Designing a minibinder for a Paenibacillus inositol phosphatase

The target is an inositol phosphatase from Paenibacillus: MTGIDIAFCTRLLKEVGDDLYAKFAETRGTPPHDFEELAQRFRQLNDQAEEAIRSALQTNYPAIRWSDGEFDLEEQQHAMRSGDYWICDPMDGAFHFFQGFTFWSTALCLIRDGVPVFSAVYDPCHRELFHAVQGEGAYLNGVRIAAGKKQELKHAVVATSHPTQVSKDGTLLQTVQGLSRVMSRSMITRMLGSVSLQLAYVASGRLDAYWEHGNDTFDWLPGALLVQEAGGKVTDTEGRLFGQGPGGIAAASRTLHPQLVAALQEEAV

The starting binder is: MERRLRNMSPRARRLYRKLAKIYNRYRDNLEDELDEALRSGSSSEAVRELEAELRRIEEVFERFVREADEEARR

Modelled complex:
Amino acid sequence: MTGIDIAFCTRLLKEVGDDLYAKFAETRGTPPHDFEELAQRFRQLNDQAEEAIRSALQTNYPAIRWSDGEFDLEEQQHAMRSGDYWICDPMDGAFHFFQGFTFWSTALCLIRDGVPVFSAVYDPCHRELFHAVQGEGAYLNGVRIAAGKKQELKHAVVATSHPTQVSKDGTLLQTVQGLSRVMSRSMITRMLGSVSLQLAYVASGRLDAYWEHGNDTFDWLPGALLVQEAGGKVTDTEGRLFGQGPGGIAAASRTLHPQLVAALQEEAV
Amino acid sequence: MERRLRNMSPRARRLYRKLAKIYNRYRDNLEDELDEALRSGSSSEAVRELEAELRRIEEVFERFVREADEEARR
Repeated sequence: MTGIDIAFCTRLLKEVGDDLYAKFAETRGTPPHDFEELAQRFRQLNDQAEEAIRSALQTNYPAIRWSDGEFDLEEQQHAMRSGDYWICDPMDGAFHFFQGFTFWSTALCLIRDGVPVFSAVYDPCHRELFHAVQGEGAYLNGVRIAAGKKQELKHAVVATSHPTQVSKDGTLLQTVQGLSRVMSRSMITRMLGSVSLQLAYVASGRLDAYWEHGNDTFDWLPGALLVQEAGGKVTDTEGRLFGQGPGGIAAASRTLHPQLVAALQEEAV
Repeated sequence: MERRLRNMSPRARRLYRKLAKIYNRYRDNLEDELDEALRSGSSSEAVRELEAELRRIEEVFERFVREADEEARR
């Protein structure tokens, strides 16, 4: 159906993720001292992991394009309309990686004619591989998963992420406002790290919901398919079609999703 | 900055965007420290040290992106 060997792709992610894990375990008590050391170590590991994935996929699927992994303005306006391409984030949660925190991942997504048709997210620290094929459900290590069954947001564990830029586009204020609104209406909130893993945790019912403001669609696409295939719902933070600009993401079980979107619009109690 | 992105190889562009997220957090923190130092009347030396660090991290960021672009073209 997708035209790719799912077992090959997931095995590739496990192999590359396990190589990254070996480095994580080896360096886990020696965080970078400054930006230059962090940047050098990140570049080395990211480039090695990306090249391993890219070369294997290009060898086996030469007709599928390799994207830059994030959409530029022209790509956001016109890309996703036709053809096949890969989105890959070899190290989602790089700050967690270098601080020695678990909760980072290797993520891969196949986009066909603008629609995610396959995703895989591998957590090497816990040896957990999440994958989904459009229309075929979501899986953790080959076992079917589903979004959570809680009925009321007040019982929910809800996650979000630290904004990437805090001062220039109002995203900090949106994040703080969202936190205030959601914390006053849920059981607890989390910022756990890798967005792909937090979305995978929504798909598996470990988290009940996730939201984030901004326009980091590249970061969200692999996890968005997981949530959808697990029976959850994904929109922007206002409940509109996901991926249409800087409207963010709201992902949750189907029952909790409208409650999350409503909470994001209401002043904190 | 969009013209720079369009002129890069795909691999350099991906590295640029991921590294930029890291760089932006360091830069934003240093800019906040500089703003506080200026607002609180810190010494000229303290201000110059923060300004120098800002220039240093920008230079590192630009170097790594340029090197990745050059490698991808080979």

All structures and binding effects described here come from computation, not from measurement.

What happens when Y23I puts isoleucine in the binder's second helix? The mutation is predicted to impair binding severely. Y23 rests against the target's F35, whereas the mutant has no reliable bound arrangement. A short side chain that branches near the backbone may be unable to cover that ring. The starting sequence remains the working design.

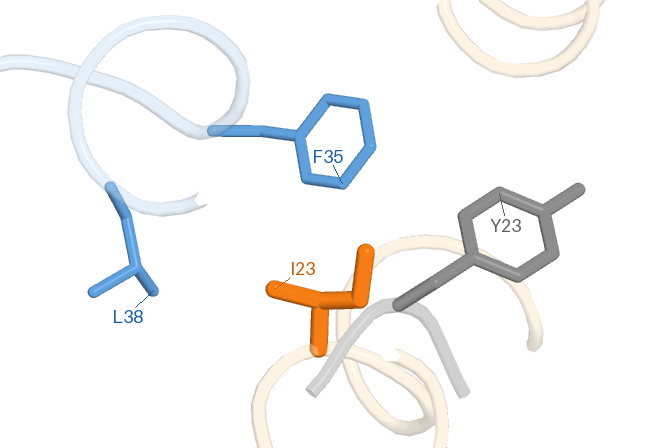
Y23I near target F35 and L38, with the old side chain in gray, the new one in orange and target residues in blue. These views use one predicted model apiece and draw its polar contacts as dashes; the description keeps to bonds found in a majority of the models.

What about arginine at that position, as part of Y23R/D28E/E67D? Predicted binding is essentially unchanged, and the mutations are not kept. R23 still lies against target F35, suggesting that a long side chain with a flat end can replace tyrosine where isoleucine cannot. E28 stays on target V166. In the third helix, the shorter D67 loses the salt bridge to target R43, and elsewhere binder K18 loses its hydrogen bond to target N46.

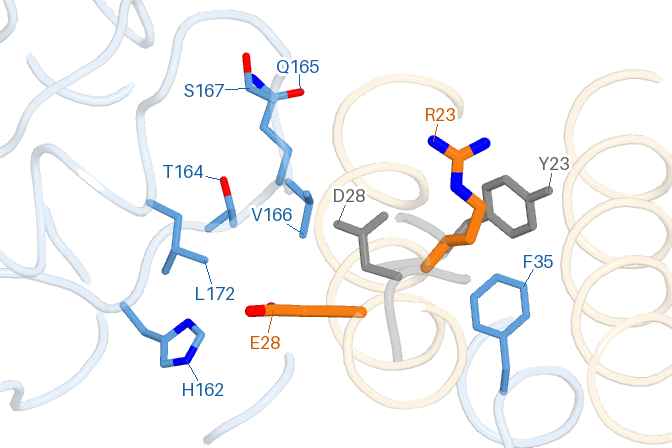
D28E and Y23R, with target residues including F35 and V166.

Does removing a charge from the second helix with D28N matter? It is computed to be neutral and is set aside. Asparagine touches target V166 as aspartate does, and contact with a nonpolar valine should need no charge. Binder K18 again gives up its hydrogen bond to target N46.

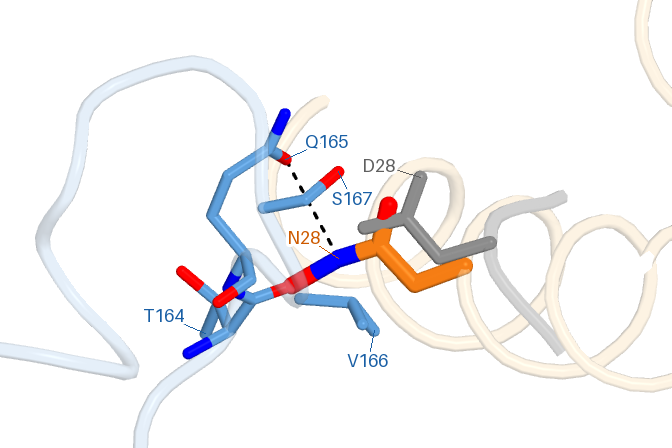
D28N beside the target loop from T164 to S167.

How does P10E/L19Y/E67D fare? This mutant is computed to be strongly unfavorable, and it is discarded. It cannot be placed on the target with confidence, so only the old contacts offer clues. In the second helix, P10 grazes target D68, while L19 sits against target F35 and A39, where tyrosine may be too bulky. E67D has already appeared in a neutral mutant, which casts suspicion on the other two mutations without separating them.

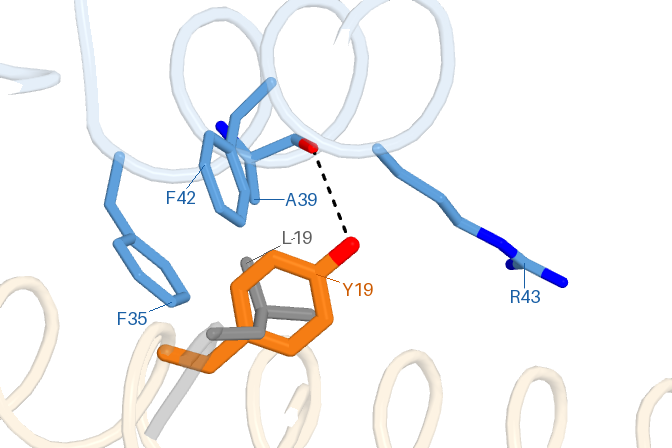
L19Y among target F35, A39, F42 and R43.

What follows from E2V/R17A/R56H, one mutation in each helix? Computed binding hardly moves, so the working design stands. Neither residue at position 2 holds a steady contact. A17 trades arginine's hydrogen bond to the backbone of target E70 for contact with target F71, which binder L5 now meets too. H56 replaces salt bridges to target D34 and E36 with a hydrogen bond to E36. The gains may offset the losses.

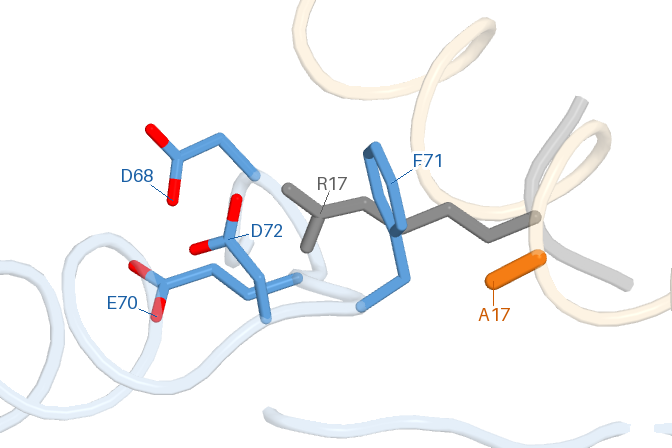
R17A near target D68, E70, F71 and D72.

And if R25Y adds an aromatic ring to the second helix? No real change in binding is predicted, and the mutation is left behind. Both side chains lean on target F95, so this contact probably depends more on surface than on charge. The backbone of binder F64 also gains a hydrogen bond to target R43, with no evident benefit.

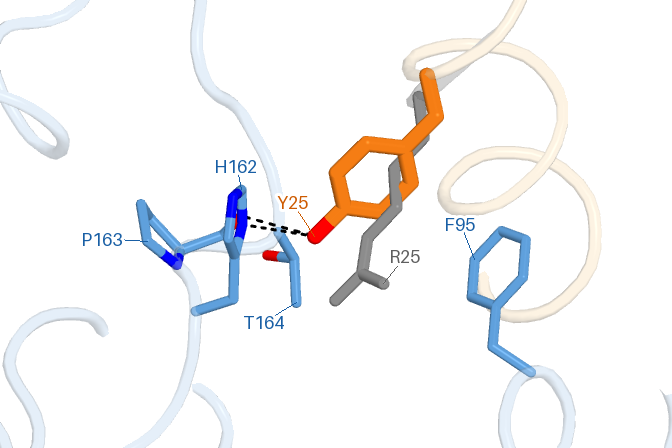
R25Y with target F95, H162, P163 and T164.

What does K18R do, exchanging one positive residue for another in the second helix? It is predicted to improve binding greatly. K18 lies along target F42, hydrogen-bonds to N46 and forms a salt bridge with D89. R18 keeps the F42 contact and the salt bridge, also presses against D89, and hydrogen-bonds to the backbone of target C88 instead of to N46. Arginine's broad guanidinium group can donate hydrogen bonds in several directions, which plausibly lets it engage the acid and the backbone together.

Elsewhere, binder E2 and L5 gain contact with target F71, and binder R13 with target G69, while binder E71 loses its salt bridge to target R43. K18R enters the working design.

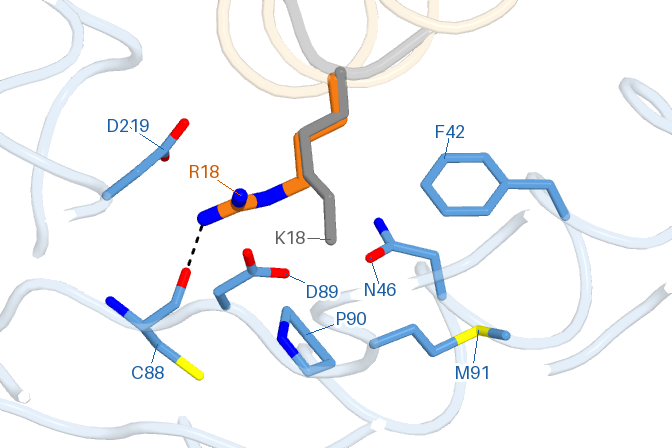
K18R with target residues including F42, N46, C88 and D89.

How does D28N behave with R18 in place? Its computed effect is again negligible, and it is not adopted. The contact with target V166 persists, and binder R25 picks up one with target H162.

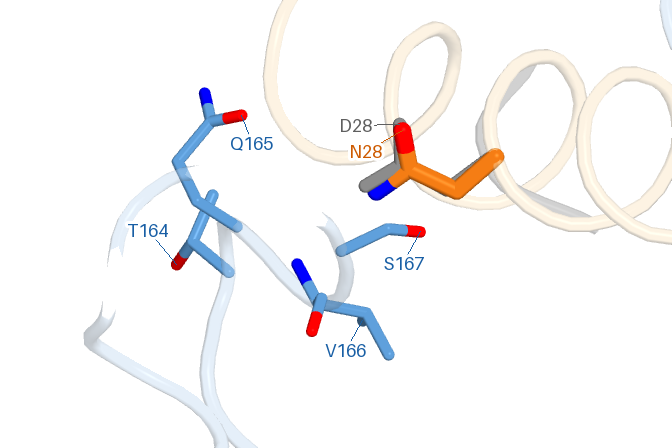
D28N next to target T164, Q165, V166 and S167.

What comes of I57M in the third helix? A large loss of binding is predicted, so isoleucine stays. Both residues touch target F35, and the local contacts do not explain the difference. Flexible methionine may fit the ring less snugly. Farther away, binder E2 and L5 lose target F71 and binder R14 loses target W66, although binder E71 regains its salt bridge to target R43.

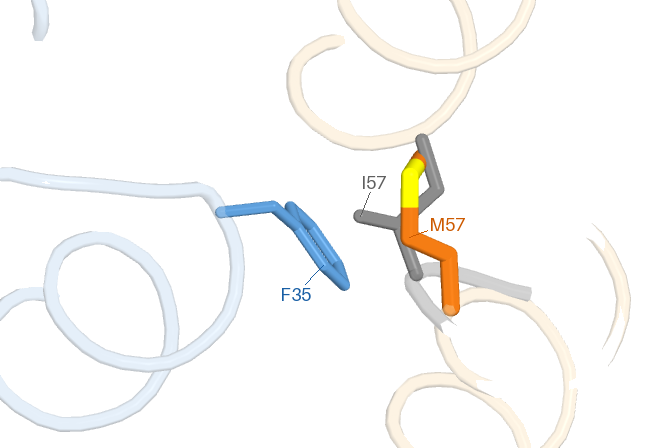
I57M beside target F35.

Does the hydroxyl added by F64Y, also in the third helix, make a difference? It is computed to be highly unfavorable and is not retained. Either ring lies against target A39, Q40 and R43, so the cause is uncertain, though burying a polar group could be costly. Binder R13 also loses its contacts with target D68 and G69, and binder E2 leaves target F71. Contacts gained by binder R17 and E71 apparently do not compensate.

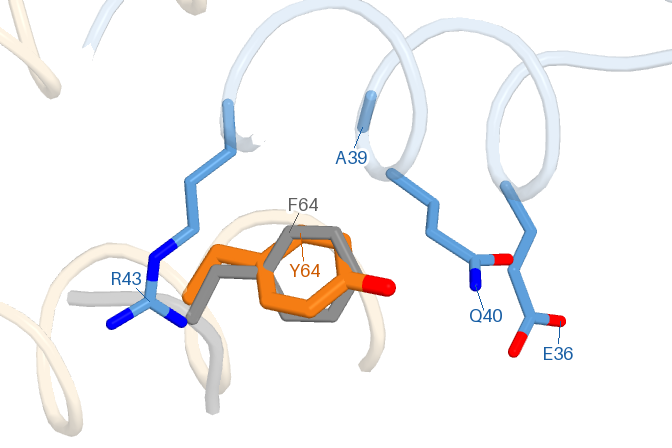
F64Y with target E36, A39, Q40 and R43.

What if R6E/R18M/R63Y replaces an arginine in every helix? The combination is predicted to impair binding sharply and is dropped. No dependable complex emerges. In the working design, all three arginines pair with target acids: R6 with D72 and E75, R18 with D89, and R63 with E36. None of the replacements can form those salt bridges, and E6 may be repelled, but the share owed to each mutation is unknown.

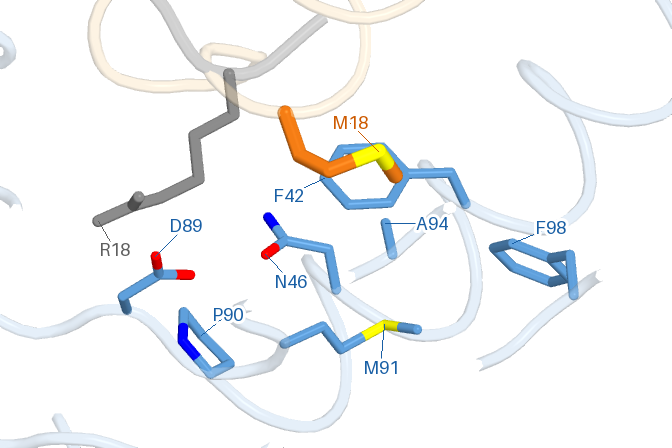
R18M, overlaid on the earlier design's pose, near target F42, N46 and D89.

How about shortening a side chain in the first helix with L5V? This is computed to be favorable, and V5 joins the working design. Valine meets target F71 just as leucine does, and binder R25 gains contact with target H162. The smaller side chain may settle more easily against F71, though the contacts give no clear explanation.

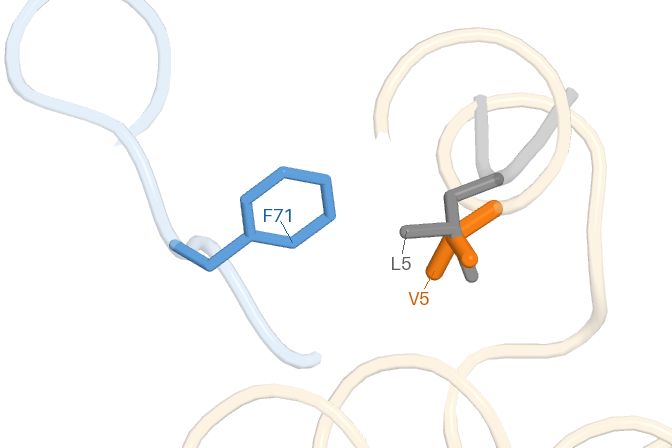
L5V beside target F71.

What is the effect of R13H/I22V/N24K, all in the second helix? Binding is predicted to be badly impaired, and the working design is unchanged. R13 hydrogen-bonds to the backbone of target D68, touches G69 and F71, and pairs with E75, whereas H13 only brushes D68 and G69. The smaller V22 keeps target F35 and L38 but loses F42 and F95. K24 gains contact with target Q165, while binder E2, V5 and R6 all come away from target F71. The losses at 13 and 22 are both plausible causes, but neither is tested alone.

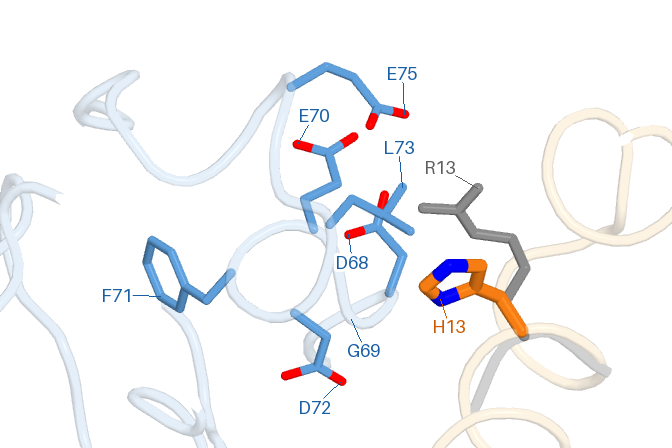
R13H near target residues including D68, G69, F71 and E75.

And how does I22L/R25L/D28N fare in the same helix? It is predicted to improve binding, and all three mutations are kept. L22 retains target L38, F42 and F95 and exchanges F35 for A94. L25 stays on target F95 and meets T164 in place of H162. Where D28 only skims the target loop, N28 hydrogen-bonds to the backbone of Q165 and S167 and rests on V166 and S167. Binder L19 and N24 also gain contact with target F35 and Q165, respectively. Since D28N alone is neutral in earlier designs, the leucines may help position it, but the credit belongs to the combination.

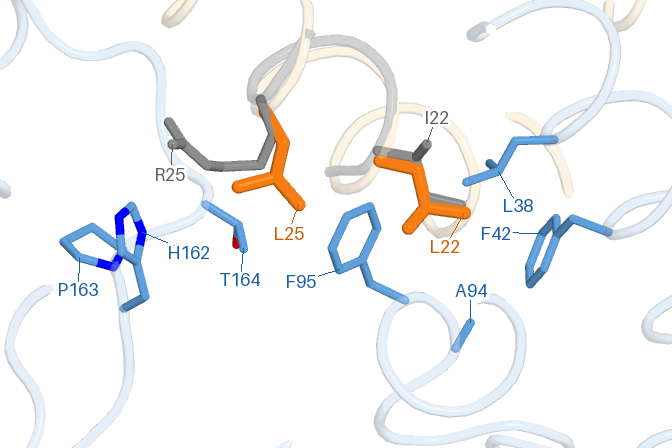
I22L and R25L with target residues including L38, F42, A94, F95 and T164.

The best design overall carries L5V/K18R/I22L/R25L/D28N and is predicted to bind far better than the start, with a confidently modelled interface: MERRVRNMSPRARRLYRRLAKLYNLYRNNLEDELDEALRSGSSSEAVRELEAELRRIEEVFERFVREADEEARR

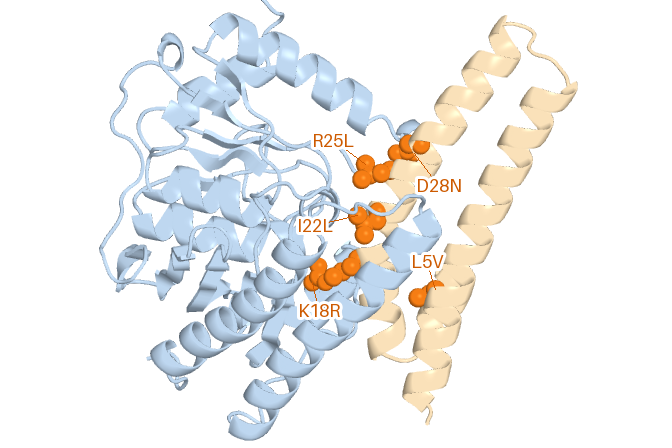
The final complex, with the target in pale blue, the binder in pale orange and side chains that differ from the start as orange spheres.

For this target, the predictions favor a closely fitted nonpolar core with positive side chains reaching the surrounding acids. The clearest preference is arginine at binder position 18, which engages target F42, D89 and the C88 backbone. Binder R6 and R13 meet the acidic stretch around target D72 and E75, binder R14 pairs with target E50, and binder R56 and R63 with target E36. Valine is preferred to leucine at position 5, against target F71.

In the core, binder L19, Y23, I57 and F64 cover the target helix bearing F35 and A39, although position 23 appears to accept arginine too. Leucines at 22 and 25, against target F95, are favored together with asparagine at 28. The predictions argue against isoleucine at 23, methionine at 57 and tyrosine at 64, and against combinations that strip several paired arginines, shorten both 13 and 22, or join glutamate at 10 with tyrosine at 19.